User: What chemical problem does a binder face on this CheW-like domain-containing protein from a Candidatus Parcubacteria bacterium? The design is a 77-residue minibinder.
Target: MPIKVYKFILFHLADELWAMPLLPASQFIACEAITLIPGAPKNVLGLVYHGGKIISLLDTSGILSVRAKRANSRTCLVFDYQGDYYGLEVDSGNNTVKSKKIFTDRKKKNFNKYIKINKNKVYILDIETLWQQVKIYD
Starting binder: SEDALIAAFQKLLEKLKEAADAGPDDFEGPISWPTLKRLMGIDEEKYSDSKIAHLRRQYEKFYFYQQERAAEKAAEQ

The predicted pose of the binder on its target:
């Protein structure tokens, strides 16, 4: 039987390592100018124009209820989702990795999937769960 | 209120025009209508059809502006 291999891009947030499924156009950028969206949903920070793209910037720490370092020089994990660009505000970028298995932490209700890297749990921030927290669609 | 929504939507579209005009020449196009609705928190089930049509007309003006801008950049080469 073919073995499914999952690809992730890693990032740091609140002194923890996190994983997101590797999506099209995934990359880390420095975001310096944010255009505020009047009336934006709770966890949308604004828009960033970078490299010919309009990027919707999300408040990752607010979504995950963790404390982030809100420095003047911001790191954003950009990706293409359903034809539009989004960015996750993160503390710093890390490597991409492959994993053969995704685990479930049955003690958690949200963001309860993880992979293992060197025997450590690395929780997955999947895009579908993110949408439920941000209410961008509804 | 619905009037506040229209004003906020128009203000956002003006900011997007400014951002696109300041960016590099390899413009990739405007934000899709579905995404813009989500970013503004617009739920078509909560607003009247006439209000949604008004917002869509404003978006269409922005969309055509972006198309004209791209054509102008191509002609300047």
């Amino acid at each position: 039987m073919p073995i499914k291999v999952y690809k992730f891009i890693l990032f740091h947030l609140a002194d923890e390592l996190w994983a997101m499924p590797l999506l099209p156009a995934s990359q880390f950028i420095a975001c310096e100018a944010i255009t505020l969206i009047p009336g934006a949903p709770k966890n949308v920070l604004g828009l960033v124009y970078h490299g010919g793209k309009i990027i919707s910037l999300l408040d990752t720490s607010g979504i995950l209820s963790v404390r982030a370092k809100r420095a003047n020089s911001r790191t954003c994990l950009v990706f293409d989702y359903q034809g539009d660009y989004y960015g996750l505000e993160v503390d710093s970028g890390n490597n991409t990795v492959k994993s053969k298995k995704i685990f479930t932490d049955r003690k958690k209700k949200n963001f309860n999937k993880y992979i293992k890297i060197n025997k450590n749990k690395v929780y997955i921030l999947d895009i579908e769960t993110l949408w439920q927290q941000v209410k961008i669609y509804d | 209120s619905e009037d506040a929504l229209i004003a906020a939507f128009q203000k956002l579209l003006e900011k997007l025009k400014e951002a696109a005009d300041a960016g590099p020449d390899d413009f990739e196009g405007p934000i899709s209508w579905p995404t813009l609705k989500r970013l503004m928190g617009i739920d078509e089930e909560k607003y009247s059809d006439s209000k949604i049509a008004h917002l869509r007309r404003q978006y269409e003006k922005f969309y055509f502006y972006q198309q004209e801008r791209a054509a102008e950049k191509a002609a300047e080469q």

Advisor: It must cover exposed hydrophobic side chains while satisfying the polar groups beside them. The target offers Ile37, Pro38, Tyr49, Ile54 and Trp131 alongside acids such as Asp84, and the starting binder meets them with two helices and the connecting loop. Every structure and outcome here is computed, and none is measured. Each mutant is compared with the template, the best design so far.

User: What would you anticipate from K11R+F27I in the binder?

Advisor: A predicted decline. In the template, helix 1's Lys11 has no steady contact, while the loop's Phe27 rests against target Tyr49. The mutant has no reliable pose. Losing the aromatic ring may matter, but the mutations aren't separated.

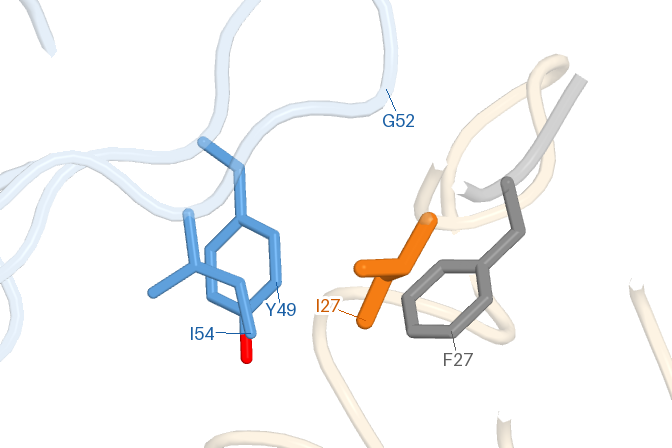
F27I near target Tyr49, Gly52 and Ile54, with the old side chain gray, the new one orange and target residues blue. Throughout, dashed lines are the polar contacts of just the one model drawn; the description keeps to bonds found in a majority of the models.

User: Does A8S+P34E compromise binding?

Advisor: No, predicted binding is intact, and the template stays. Serine, nearly as small as alanine, keeps helix 1's contact with target Pro38. Position 34, in helix 2, has no steady partner either way.

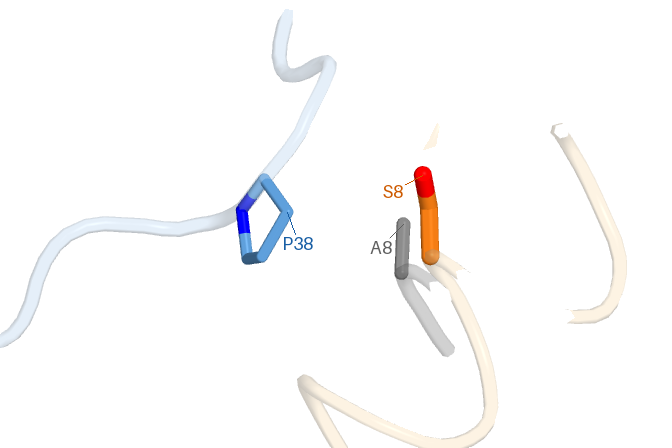
A8S beside target Pro38.

User: After L39I+D43E, does the binder attach better?

Advisor: No, it is predicted to attach less well. Helix 2's Leu39 sits against target Ile37, Val44 and Ser56, while the loop's Asp43 makes no lasting contact. No dependable pose emerges afterward. Isoleucine branches closer to the backbone and may fit differently, though Glu43 could contribute.

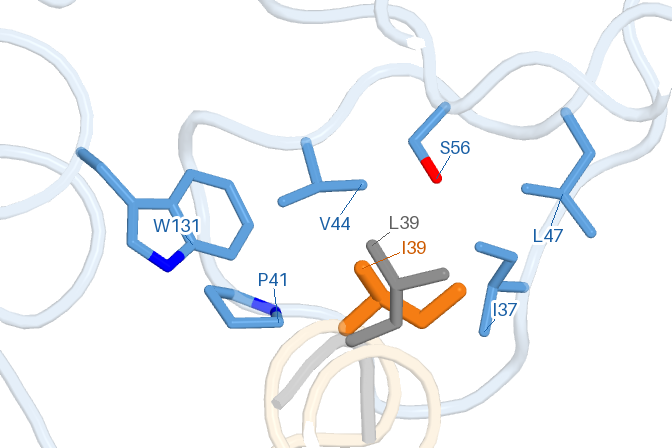
L39I among target Ile37, Val44, Ser56 and Trp131.

User: What would you expect from K11E+K15I?

Advisor: A predicted improvement, making this the new template. In helix 1, Glu11 reaches target Pro38, which Lys11 doesn't, and Ile15 keeps lysine's contact with target Thr35. Elsewhere, binder Gly23's backbone gains a hydrogen bond to target Tyr49, and binder Thr35 meets target Tyr86, though contacts with target Leu47 and Ile136 go. Better coverage of the proline may help, but neither mutation earns the credit alone.

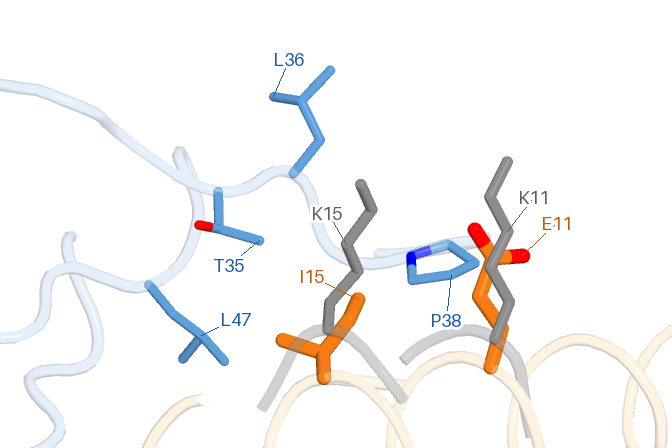
K11E+K15I near target Thr35 and Pro38.

User: Tell me if D26Y+R38I weakens binding.

Advisor: Yes, modelled binding weakens. Loop position 26 only grazes the target as either residue. In helix 2, Ile38 keeps arginine's contact with target Trp131 and adds Lys135, but binder Gly23 loses its hydrogen bond. Arginine's positive charge may suit the tryptophan ring and nearby acids better.

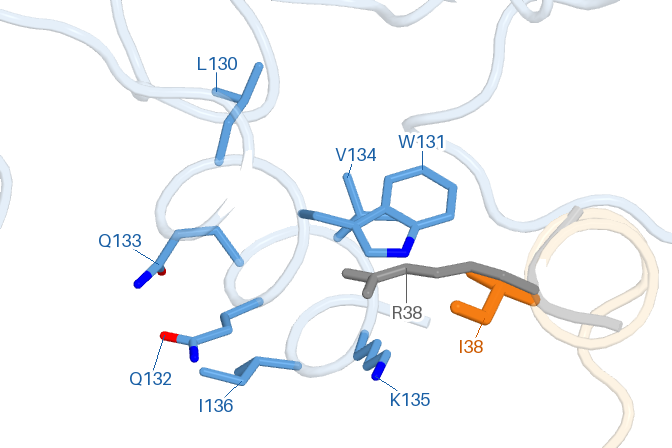
R38I near target Trp131 and Lys135.

User: Does D26S+K46F make the binder hold more tightly?

Advisor: No, less tightly, by prediction. Ser26 stays at the fringe, as Asp26 does. Lys46, in a binder loop, forms a salt bridge with target Asp138, whereas phenylalanine finds no steady partner. That lost charge pair is a plausible cause, although both weaker mutants at position 26 also remove its aspartate.

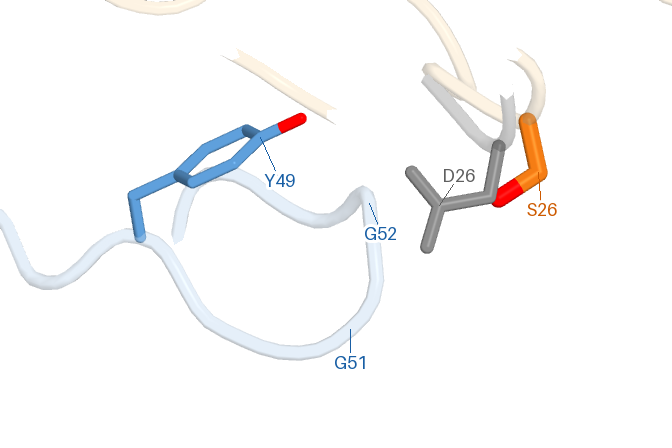
D26S near target Tyr49, Gly51 and Gly52.

User: What outcome would F27L have?

Advisor: A large predicted decline. Binder Phe27 now lies against target Tyr49 and Ile54, while leucine keeps only Ile54. Binder Leu16, Gly23 and Glu28 lose contacts too. This single mutation suggests that the broad ring supports the surrounding interface in a way that hydrophobicity alone cannot.

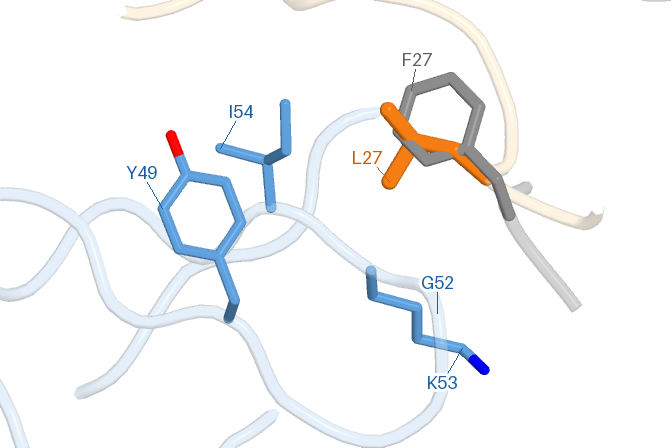
F27L beside target Tyr49 and Ile54.

User: Is binding compromised by A19G?

Advisor: No, it is predicted to hold, and the template is unchanged. Helix 1's Ala19 touches target Tyr49 and Ile54, whereas glycine merely brushes Tyr49. Binder Ile15 moves from target Thr35 to Pro38, and binder Leu16 and Gly23 lose contacts. The methyl group seems dispensable.

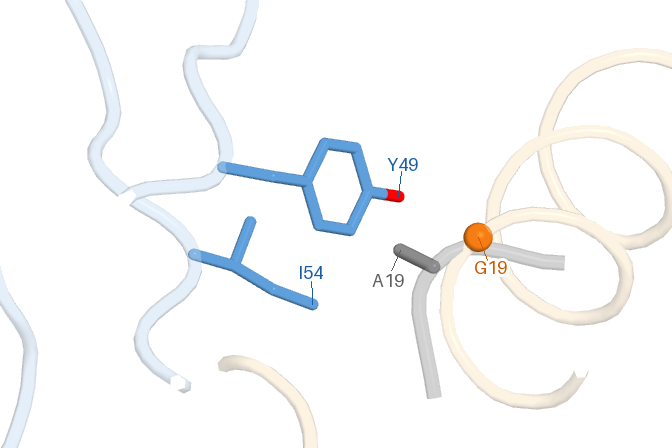
A19G near target Tyr49 and Ile54.

User: With L39I+D43M, is attachment better?

Advisor: No, it is computed to be poorer, and the binder adopts a different pose. Ile39 keeps target Ile37 but trades Ser56 for Leu47 and Tyr137. Met43 reaches target Ile37 and Pro38, which aspartate doesn't. The new hydrophobic contacts apparently don't compensate for the old arrangement.

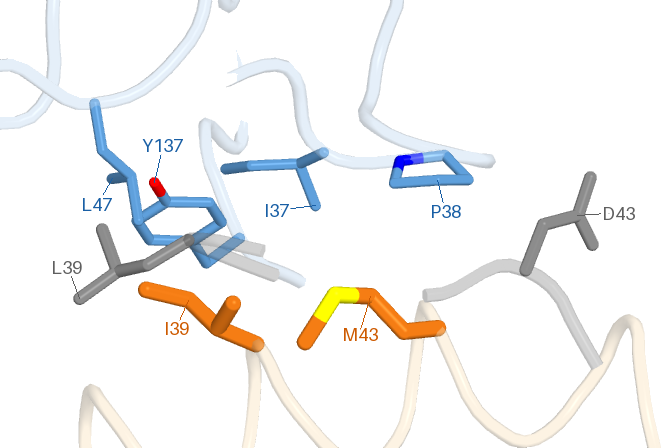
L39I+D43M near target Ile37, Pro38, Leu47 and Tyr137, with the old binder laid onto the new pose.

User: What do you anticipate for G29A?

Advisor: A predicted decline. The loop's Gly29 skims target Gly52 and Ile54, and alanine skims only Gly52. The pose shifts: despite gains, including a salt bridge from binder Arg38 to target Asp84, binder Ala8, Glu11 and Leu12 leave target Pro38 and Ile37. The methyl may disturb the loop without offering a useful interaction in return.

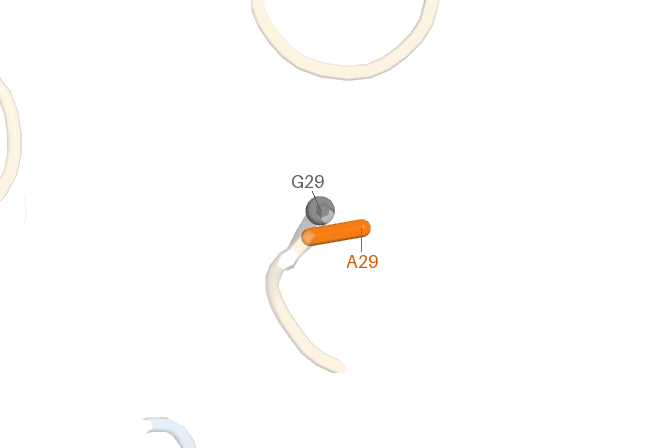
G29A, with the old binder laid onto the new pose and no target residue close enough to draw.

User: Does G29D harm binding?

Advisor: Yes, severely, in the prediction. Aspartate loses glycine's light contacts and finds no steady partner. Binder Leu39 gains target Trp131, but the hydrogen bonds from binder Gly23 to target Tyr49 and binder Glu28 to target Tyr85 disappear. Repulsion from target Asp80 and Asp84 may contribute.

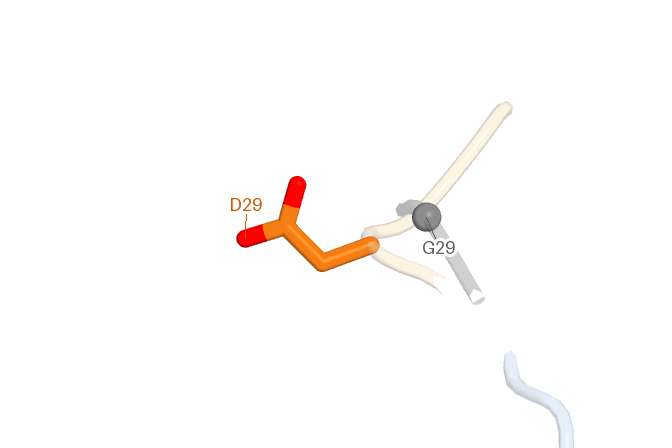
G29D, with no target residue close enough to draw.

User: Does the binder attach better after P30K?

Advisor: No, it is expected to attach less well. The loop's Pro30 lightly touches target Ile54 and Asp84, while lysine settles on nothing. Binder Phe27 gains target Gly52, but the same Gly23 and Glu28 hydrogen bonds break. Proline's rigidity probably helps position its neighbors.

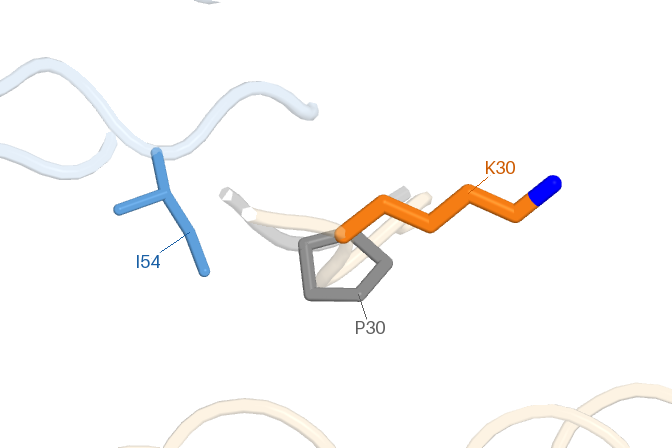
P30K near target Ile54.

User: What would I15A+A19Q do?

Advisor: It brings a steep predicted decline, with no reliable pose. In the template, Ile15 covers target Thr35, and Ala19 fits against target Tyr49 and Ile54. Shrinking the first may remove useful packing, and enlarging the second may crowd it, but their shares are unknown.

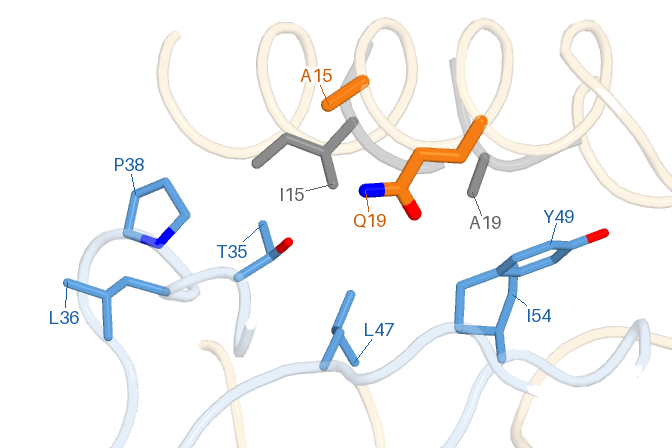
I15A+A19Q laid onto the earlier design's pose, near target Thr35, Tyr49 and Ile54.

User: Tell me whether F27S+I31K compromises binding.

Advisor: Yes, predicted binding suffers badly, and the pose becomes uncertain. The loop's Phe27 and Ile31 both lean on target Ile54, with Phe27 also meeting Tyr49. A small polar residue and a charged one are probably poor cover for that hydrophobic patch.

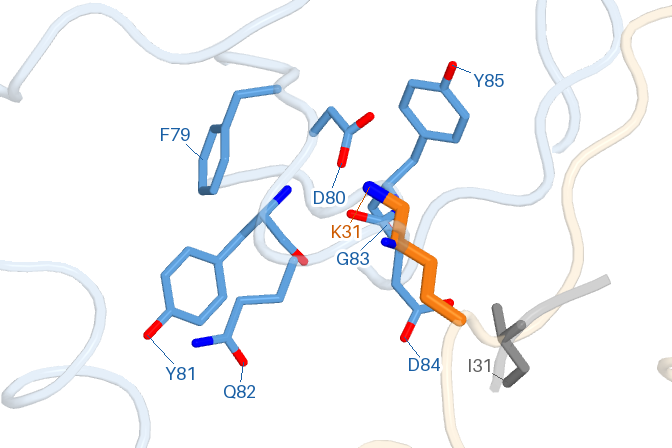
I31K laid onto the earlier design's pose, near target Asp80, Asp84 and Tyr85.

User: Does G23R+G29R improve attachment?

Advisor: Yes, it is predicted to attach better, and it becomes the template. Arg23 lies against target Tyr49, replacing glycine's backbone hydrogen bond. Arg29 goes from glycine's glancing contacts to a salt bridge with target Asp80, plus packing and hydrogen bonds with Tyr85 and the Gly83 backbone. Binder Leu39 gains target Trp131, while binder Phe27 leaves Tyr49. Arginine's reach and charge plausibly supply what alanine and aspartate cannot at 29, though Arg23 may share the credit.

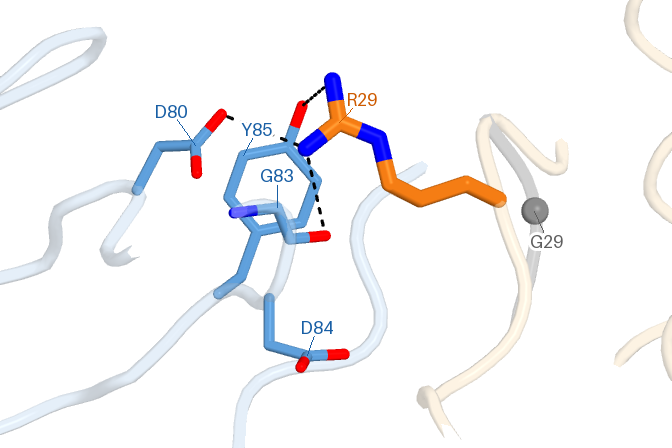
G29R near target Asp80, Gly83 and Tyr85.

User: What would you expect of A8L?

Advisor: A large predicted decline. Leucine touches target Pro38 just as alanine does. Binder Asp26 gains target Gly52, but binder Leu39 loses target Trp131. Extra bulk may nudge the binder out of place, though these contacts hardly explain so large a drop.

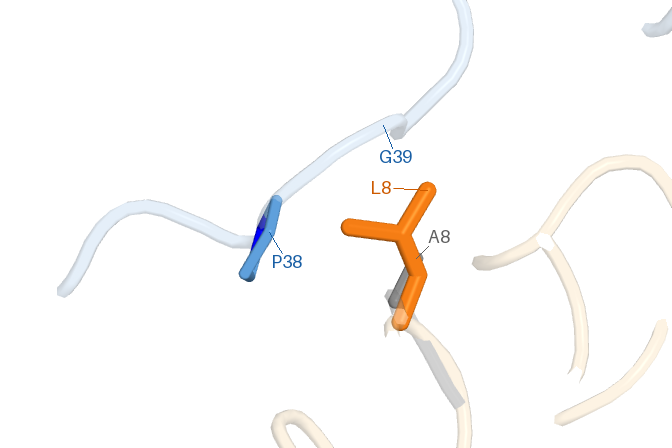
A8L beside target Pro38 and Gly39.

User: Does M40F+D43Y impair binding?

Advisor: Yes, the computed loss is large, and no pose is dependable. Helix 2's Met40 only grazes target Gly39 and Pro41, and Asp43 has no steady partner. The rings may be too bulky here, or losing aspartate may unsettle the binder's own loop.

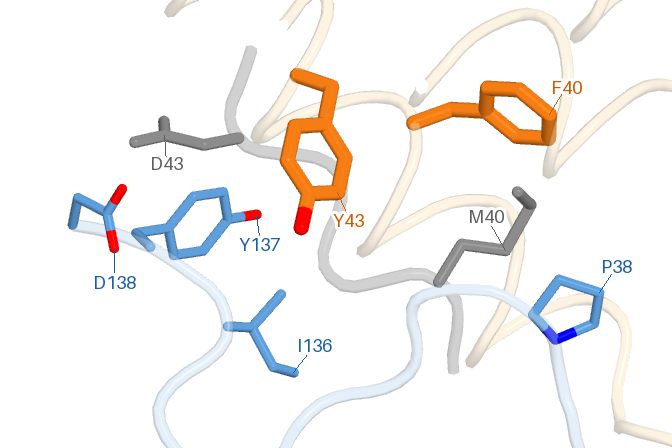
M40F+D43Y laid onto the earlier design's pose, near target Pro38, Ile136 and Tyr137.

User: On the template carrying both new arginines, does A19G make the binder attach better?

Advisor: Yes, predicted attachment improves, and this becomes the template. Alanine and glycine both just brush target Tyr49 here. Binder Glu28 gains Tyr49 but loses its backbone hydrogen bond to target Gly52 and its salt bridge to target Lys53, and binder Ile15 leaves target Thr35. These contacts don't clearly explain the gain. The same mutation is neutral on the earlier template, so its effect seems to depend on its neighbors.

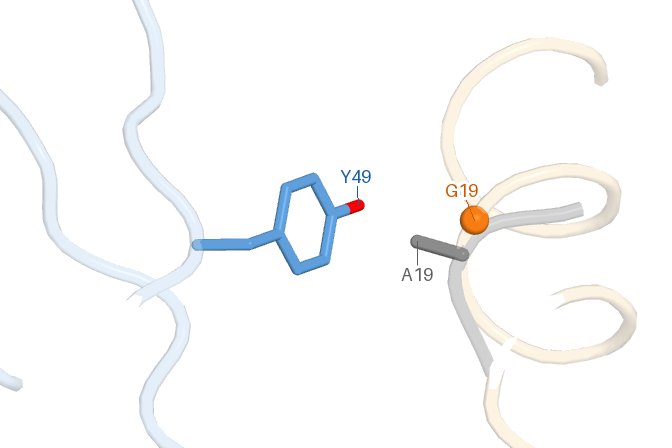
A19G beside target Tyr49.

User: What outcome would you anticipate for A8N+E28D?

Advisor: Essentially no predicted change, so the template stays. Asn8 keeps alanine's contact with target Pro38. In the loop, the shorter Asp28 gives up glutamate's packing against target Tyr49 and Ile54 and only skims Gly52, suggesting that this packing is not essential.

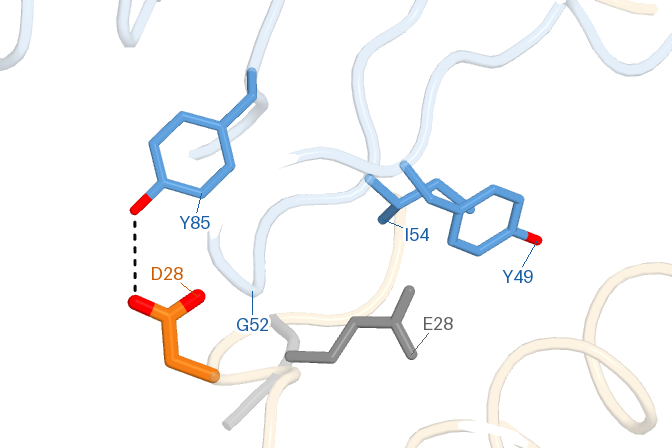
E28D near target Tyr49, Gly52 and Ile54.

User: Which design is best overall?

Advisor: The one carrying K11E+K15I+A19G+G23R+G29R. It is predicted to bind far better than the starting design, with a confidently modelled interface.
Its sequence: SEDALIAAFQELLEILKEGADARPDDFERPISWPTLKRLMGIDEEKYSDSKIAHLRRQYEKFYFYQQERAAEKAAEQ

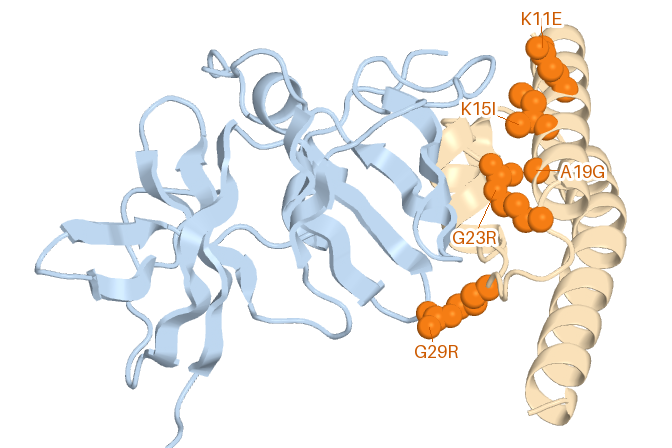
The whole final complex, with the target pale blue, the binder pale orange and side chains that differ from the start as orange spheres.

User: What does this target want from a binder?

Advisor: The predictions favor close, largely nonpolar cover for target Ile37 and Pro38, supplied by binder Ala8, Leu12, Ile15 and the carbon chain of Glu11. Position 8 tolerates serine or asparagine, but not leucine. Around target Tyr49 and Ile54, they favor Arg23, Ile31 and minimal bulk at 19. Phe27 and Pro30 seem worth keeping, perhaps for loop shape, since neither makes a steady contact in the final design.

The acidic patch suits a long, positive Arg29 reaching target Asp80, with binder Ser32 and Thr35 hydrogen-bonding to target Asp84. Binder Arg38 pairs with target Glu128 and joins binder Leu39 against target Trp131.

The predictions disfavor alanine or aspartate at 29, lysine at 30 and losing the ring at 27. On evidence from paired mutations only, they also discourage isoleucine at 38 or 39, aromatic rings at 40 and 43, and replacing Asp26 or Lys46.